Mutating a minibinder against POP5

The target is ribonuclease P/MRP protein subunit POP5 from Fabales: MVGFKNRYMVMEVFLNPNRDQVAVAPIILTRSNVTAAIKDSILLNFGECGLGSALGAFQVKYVNSDTNLCVIRTSREDHQKVWCAITMITNIASYPVIFNMLDLSGSIKACKTAALKCEESKFEQFKLLLGDRLSPDDTKRMNKNIENIKILEH

The starting design is a 67-residue minibinder: MVFFYSKDADTAIKFVQILQAHGQLNRILRTPSGDYLTEVSIDSLEDLPEEAQEFLRENKDKIEELQ

Predicted structure:
């Protein structure tokens, strides 16, 4: 039997301002800045050889800037290295953050199920808490993010 | 869990900084509209550190508790 060659991590990002930081608007997460932060951490902690070996399968597949949920693909062989590098991240674009892993799976199907569960729960929470503060355009954007998870591929 | 809402980034971040300085479990989220929710692991406002309670009193026009 051929084993899976990818691992999918569903992660959330917490903002981590400390008392000494100037109070500025929090970073808005994108696939670009999350990708850069993870690559920089792999390079810092594992060197150019470690980064080079991880790059083939590494991809940030999804980022929702409203929930700070991320889906990250890596190879089975590199997943512990990439996970370690992620836990060492203290900032994204110089803004202090902490990553927390919610799910690790070997299939995109299991990953999508986990990510959908998280996002649907947060969407329902936003609806209950925000009420009239949640516009029709906000709802449309949240629904689009749900669809973007459903269409994720390997 | 208790949630606090604010439109102002400065106010939201200062509140979180006070909570973190006192070791109060919290997280801050950006709402779909670009405002801020701060989730704090407490049962009632009196569980907050006194500095945080004073901050809320001083900034009640900028940050509010949601139910």

The site has two main parts. The binder's first helix lies along a target loop running from Asn16 to Ile28, while its strands and C-terminal tail meet a largely hydrophobic stretch of target helix bearing Phe126, Leu129 and Leu130, with Arg133 just beyond. All structures and binding effects here are computational predictions, with no experimental measurements behind them. Each candidate is made from the best design so far, the baseline, and compared with it.

The first candidate combines Gln17Glu and Leu66Phe, and is predicted to bind far more weakly. In the baseline, binder Gln17 hydrogen bonds to the backbone of target Asn18 and Gln21, and binder Leu66 rests on target Leu129. Glutamate cannot donate those bonds and phenylalanine needs more room, but the variant has no reliable modelled placement, so we cannot assign the blame.

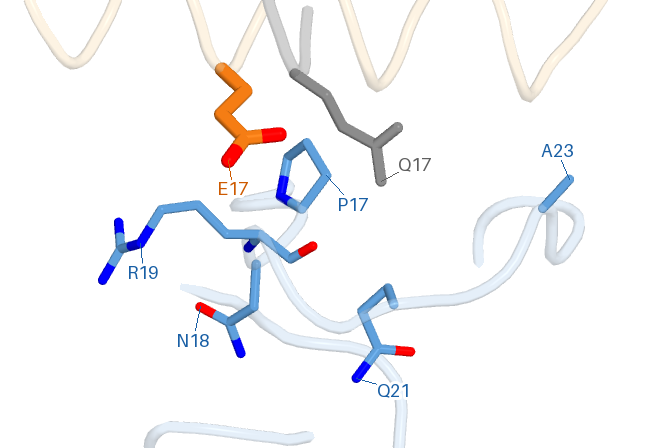
Gln17Glu near target Asn18, Arg19 and Gln21, with the old side chain gray, the new one orange and target residues blue. The close-ups each come from a single predicted structure, whose polar contacts are dashed; some don't hold up in repeat predictions, and the text doesn't count them.

Next to the baseline, the Ala9Tyr and Gln67Asn variant is predicted to bind better. On the first helix, Ala9 touched target Ala25; tyrosine reaches target Pro26 and Tyr95 and hydrogen bonds to the latter. Binder Ile13 and Lys14 lose target Ala23, while the terminal Asn67 only grazes target Leu129. An aromatic ring against proline, with a polar partner for its hydroxyl, is the plausible gain, though the pair is not separated. Both mutations are carried forward.

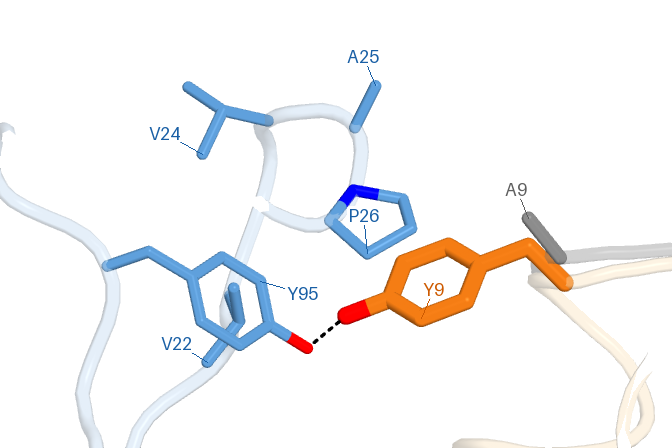
Ala9Tyr beside target Ala25, Pro26 and Tyr95.

With Ala21Lys, the binder ends up binding worse in the model. Neither side chain at this first-helix position holds a steady contact with the target, so contacts do not explain the result. Repulsion from the nearby target Arg19 is one possibility.

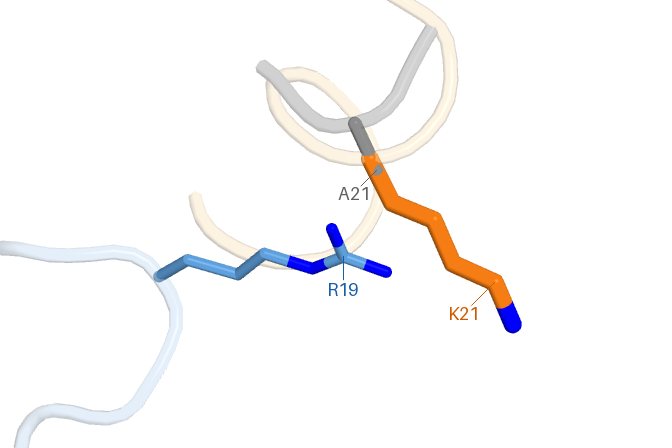
Ala21Lys near target Arg19.

The predicted effect of Ile13Glu is weaker binding. Both residues pack from the first helix against target Pro17. The contact survives, but proline offers a carboxylate no partner, so I would infer that a nonpolar side chain suits this spot better.

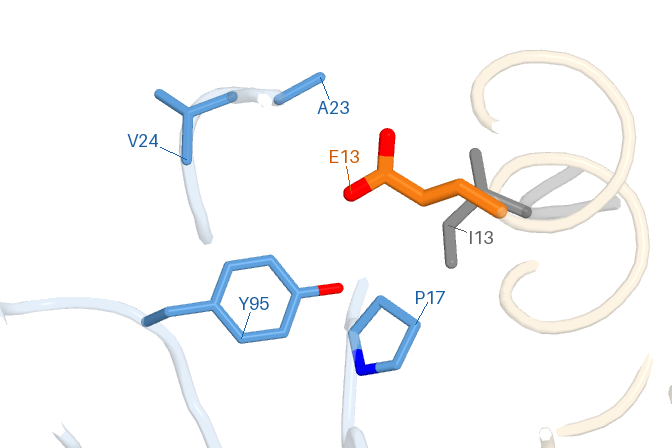
Ile13Glu with target Pro17, Ala23 and Val24.

Phe3Leu is computed to reduce affinity sharply. Phe3, on the binder's first strand, covers target Gln125 and Leu129, and with leucine the complex cannot be modelled with confidence. Hydrophobicity alone is apparently insufficient, and the broad, flat ring may matter.

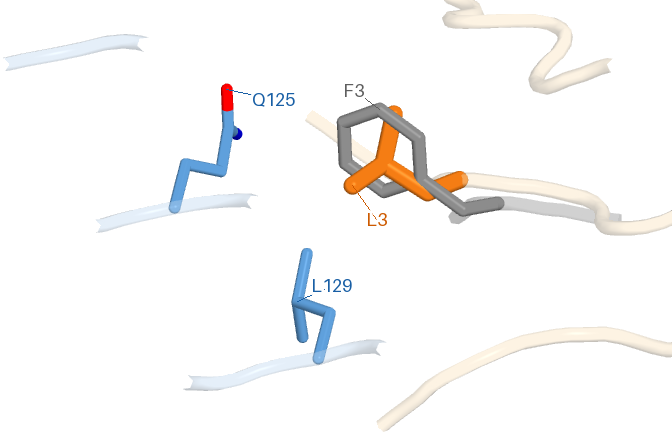
Phe3Leu beside target Gln125 and Leu129.

Together, Lys14Arg, Val16Arg and Gln17Glu appear to improve predicted binding. Val16 only brushed target Pro17, whereas Arg16 hydrogen bonds to that residue's backbone and to target Asn16. Gln17, whose contacts had become marginal in this baseline, gives way to a glutamate that forms a salt bridge with target Arg19. Position 14 makes no steady contact either way. These first-helix side chains now complement the loop's polar groups, although none can be credited alone, and Gln17Glu is evidently tolerable in this company. All three enter the baseline.

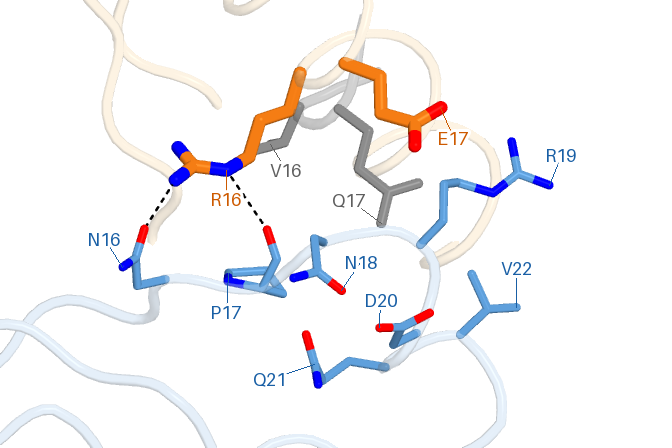
Gln17Glu and Val16Arg with target Asn16, Pro17 and Arg19.

The Asp10Gln variant and the baseline are predicted to bind about the same. The longer side chain turns a glancing touch on target Val22 into packing, while binder Tyr9 loses its contact with that valine. This looks like an even exchange, and Asp10 stays.

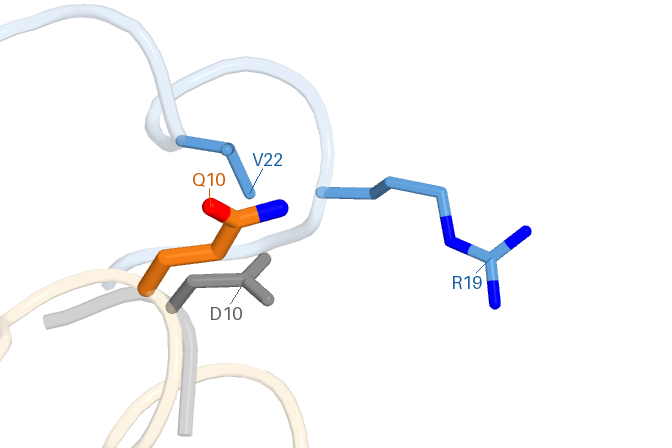
Asp10Gln near target Arg19 and Val22.

Next to the baseline, Tyr9Pro is expected to bind much worse. Tyr9 packs on target Val22 and Pro26 and hydrogen bonds to target Tyr95. Proline has neither the reach nor the hydroxyl, and it may also disturb the helix. No dependable bound arrangement emerges.

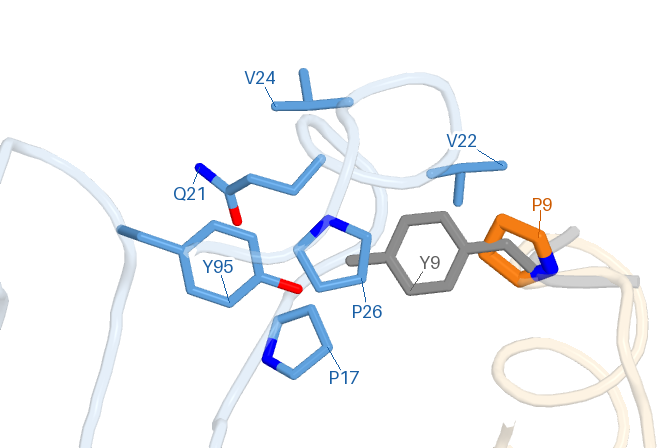
Tyr9Pro with target Val22, Pro26 and Tyr95.

With Tyr9Val and Glu17Gln, the binder ends up far weaker in the prediction. The candidate gives up both the ring that reaches target Tyr95 and the charge that pairs with target Arg19, and its position on the target is uncertain. This fits a need for tyrosine at position 9, without isolating it.

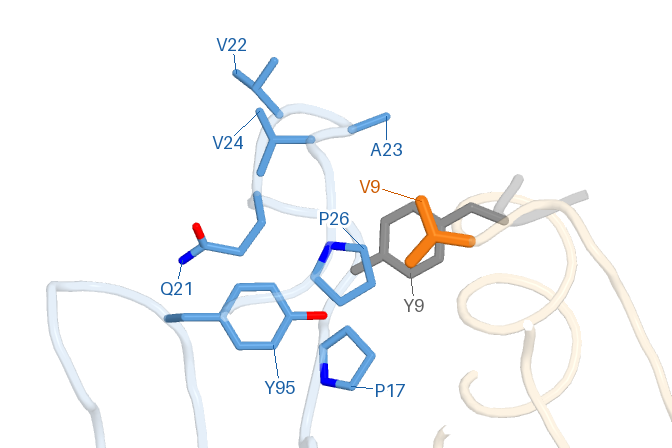
Tyr9Val with target Val22, Pro26 and Tyr95.

The expected effect of Asp10Glu, Glu17Arg and Tyr36Phe is much weaker binding. Arginine brings a like charge to where Glu17 paired with target Arg19, which makes it my first suspect. However, Tyr36, on the third strand against target Pro26, also loses its hydroxyl, and position 10 lengthens beside target Val22. Without a trustworthy complex, these effects cannot be told apart.

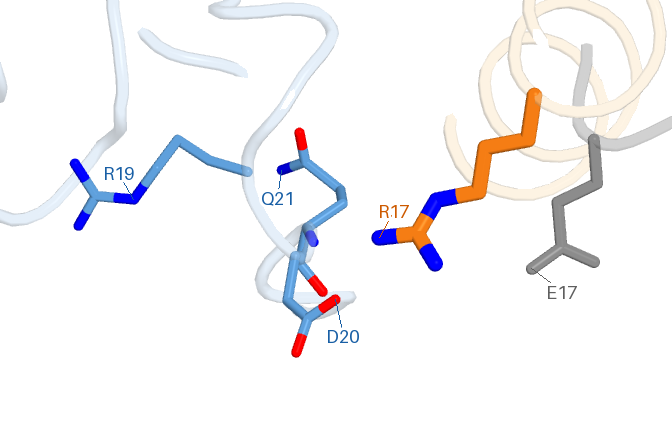
Glu17Arg near target Arg19, Asp20 and Gln21.

The combination of Tyr5Trp, Arg27Trp and Thr31Leu greatly reduces computed affinity. All three sit on binder strands: Tyr5 lies against target Leu130 and Arg133, Arg27 against target Phe14, and Thr31 against target Leu130. The bulkier replacements may crowd an already occupied surface, but the model finds no convincing fit to inspect.

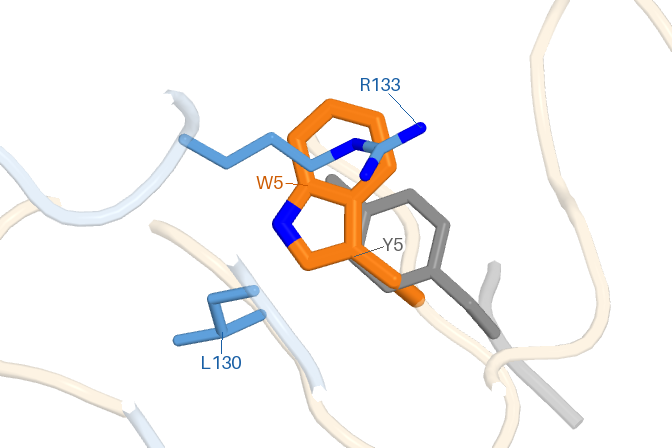
Tyr5Trp beside target Leu130 and Arg133.

Phe3Val, Leu66Ala and Asn67Arg together appear to impair modelled binding. Val3 and Ala66 both still reach target Leu129, but position 3 loses target Gln125, and Arg67 only skims target Leu128 and Leu129. The smaller side chains probably cover this helix less fully. The drop is milder than with Phe3Leu alone, so size is not the whole story.

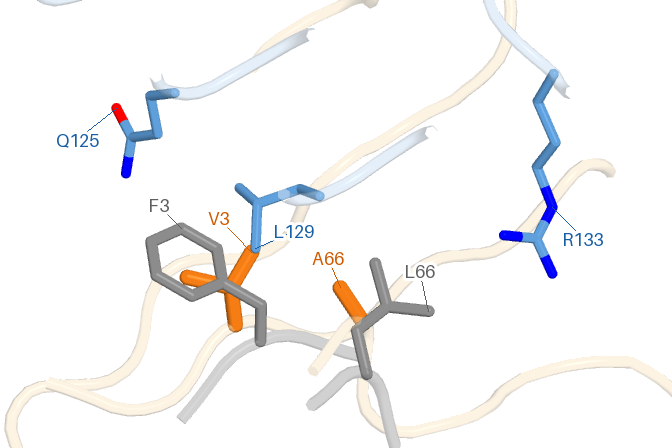
Phe3Val and Leu66Ala near target Gln125, Leu129 and Arg133.

The variant with Arg27Glu, Arg30Ala and Ser33Asn is predicted to bind far more weakly. Glu27 leaves target Phe14 for a salt bridge with target Arg19. Ala30 no longer brushes target Pro26 and Ile28 as arginine did, and Asn33, in a binder loop, turns a faint contact with target Arg133 into a hydrogen bond to its backbone. Meanwhile binder Arg16 loses its bond to target Pro17, Thr31 loses target Leu130, and Pro32 trades target Asp138 for Met142. The new polar contacts seemingly fail to pay for this rearrangement.

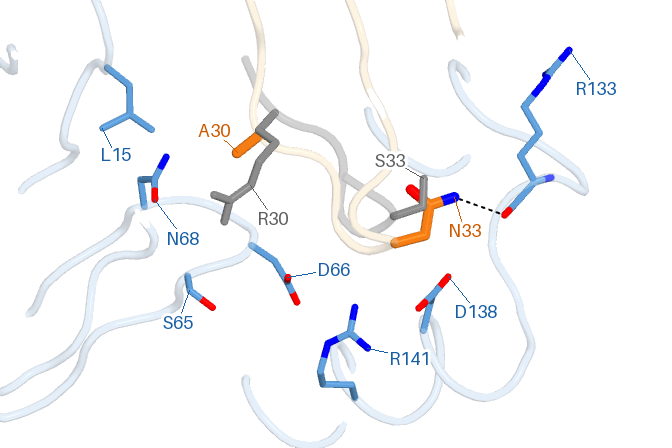
Arg30Ala and Ser33Asn near target Asp66, Arg133 and Asp138.

Next to the baseline, the Arg16Ser and Glu17Ala variant is expected to bind much worse. Serine is probably too short to replace arginine's hydrogen bonds to target Asn16 and Pro17, and alanine cannot pair with target Arg19. The model no longer settles on a complex.

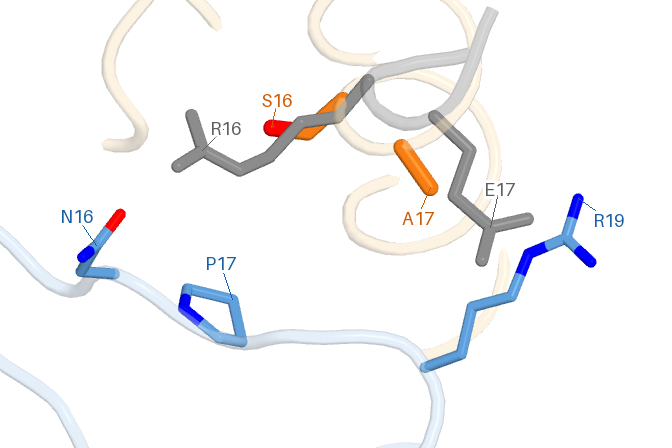
Glu17Ala and Arg16Ser with target Asn16, Pro17 and Arg19.

With Arg16Ala alone, the binder ends up much weaker by computation. Again there is no reliable placement, this time with Glu17 intact. That isolates Arg16 as important in this baseline, presumably because its long side chain delivers hydrogen bond donors to target Asn16 and the Pro17 backbone.

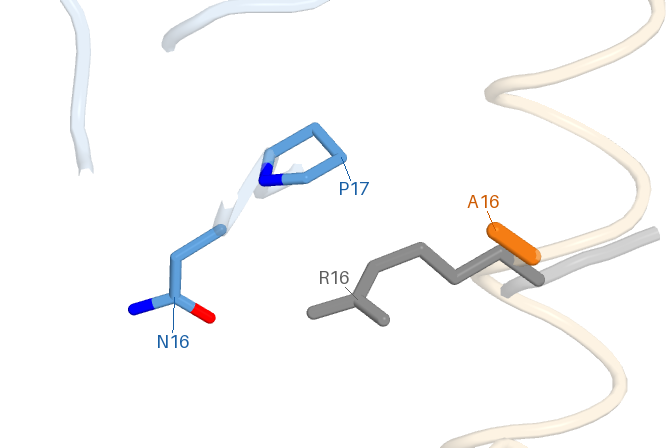
Arg16Ala beside target Asn16 and Pro17.

The modelled effect of Arg30Tyr is much weaker binding. From the second strand, Arg30 lightly touches target residues including Leu15, Pro26, Ile28, Asp66 and Phe126. Tyrosine packs properly on Pro26, so the contacts give no clear explanation. A flexible, positive side chain may suit this mixed surface near target Asp66 better than a rigid ring.

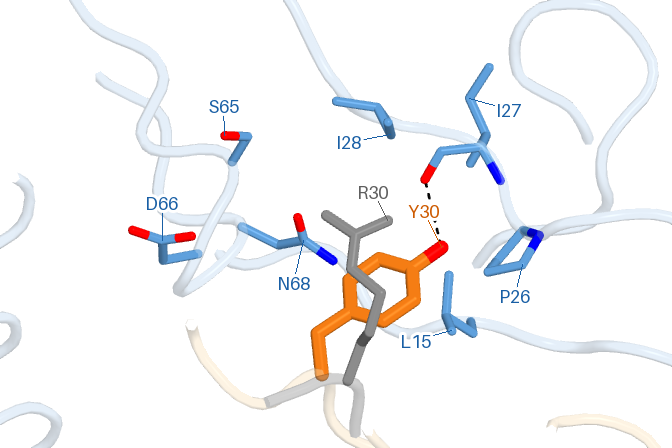
Arg30Tyr among target Leu15, Pro26, Ile28 and Asp66.

Arg30Trp, Leu37Met and Leu66Met together are computed to lower affinity steeply. Another ring replaces Arg30, while methionines replace the leucines against target Phe126 and Leu130 (position 37) and target Leu129 (position 66). The result agrees with Arg30Tyr, but the complex is too uncertain to single out any mutation.

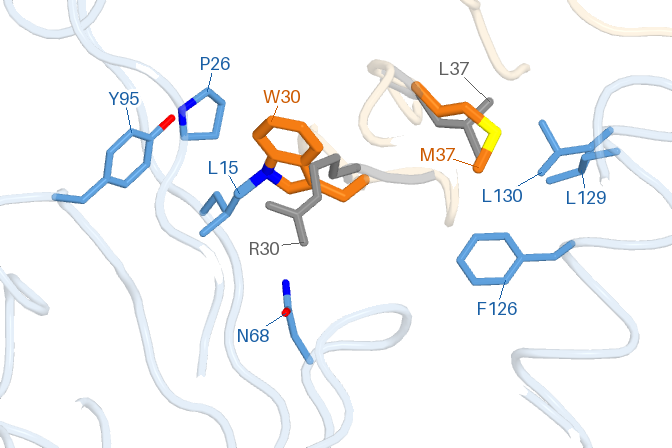
Arg30Trp and Leu37Met with target Pro26, Phe126 and Leu130.

Phe3Leu, now made on the current baseline, appears to impair predicted binding severely. This time the contacts can be read: leucine keeps target Leu129 but loses target Gln125, and binder Leu37 comes away from target Leu130. The ring may therefore support neighboring packing as well as its own.

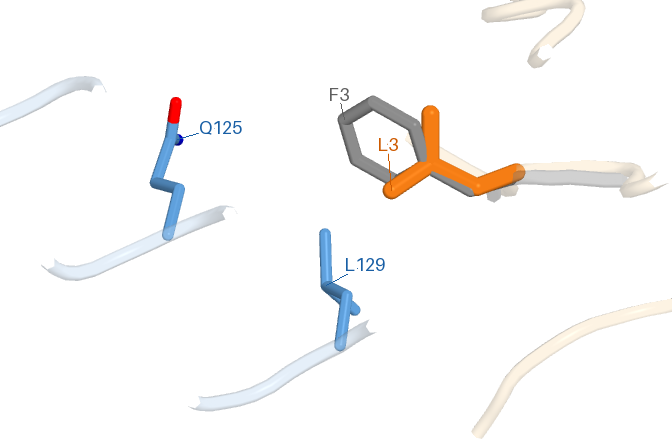
Phe3Leu with target Gln125 and Leu129.

The Leu29Ile variant is predicted to bind far more tightly. On the second strand, Leu29 packed against target Phe14, whereas isoleucine packs against target Phe126. Binder Tyr9 shifts from target Val22 to Val24, Pro32 gains target Met142, Phe3 loses target Gln125, and Ile13 loses target Val22. Beta-branched residues favor strands, so isoleucine may steady this one and seat it better against the target helix. The Met142 contact also arose in candidates predicted to be weaker and is unlikely to be the explanation by itself. This mutation is kept.

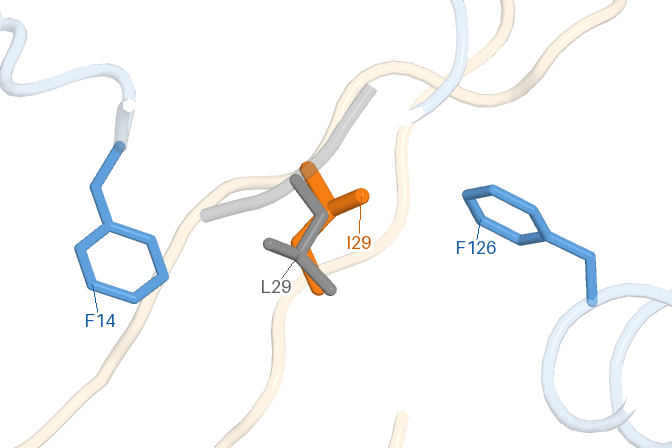
Leu29Ile with target Phe14 and Phe126.

The best design overall carries Ala9Tyr, Lys14Arg, Val16Arg, Gln17Glu, Leu29Ile and Gln67Asn. It has a confidently modelled interface and is predicted to bind far better than the starting design: MVFFYSKDYDTAIRFREILQAHGQLNRIIRTPSGDYLTEVSIDSLEDLPEEAQEFLRENKDKIEELN

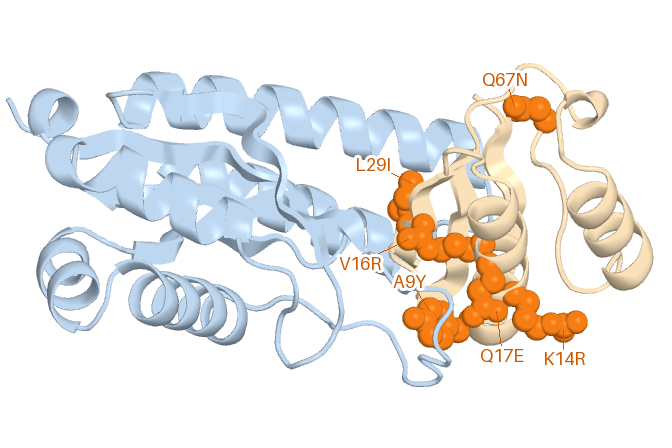
The whole final complex, with the target pale blue, the binder pale orange and side chains that differ from the start as orange spheres.

Along the target loop, the predictions favor a tyrosine at binder position 9 to reach target Pro26 and Tyr95, a nonpolar residue at 13 against target Pro17, and an arginine at 16 to hydrogen bond with target Asn16 and the Pro17 backbone. Glutamate at 17 suits target Arg19, though it is never tested alone, and the final model shows packing there without the salt bridge.

Against the target helix, they favor closely fitted hydrophobic side chains: phenylalanine at binder position 3 on target Leu129, and isoleucine at 29 on target Phe126. Binder Tyr5, Thr31, Pro32, Leu37 and Leu66 complete that surface, and binder Glu64 pairs with target Arg133, although their individual contributions are untested. The changes to avoid, on these predictions, are smaller side chains at 3, 9 or 16, a carboxylate at 13, aromatic rings in place of Arg30, and probably positive charge facing target Arg19. An added contact is no guarantee of better predicted binding, particularly when existing ones are lost with it.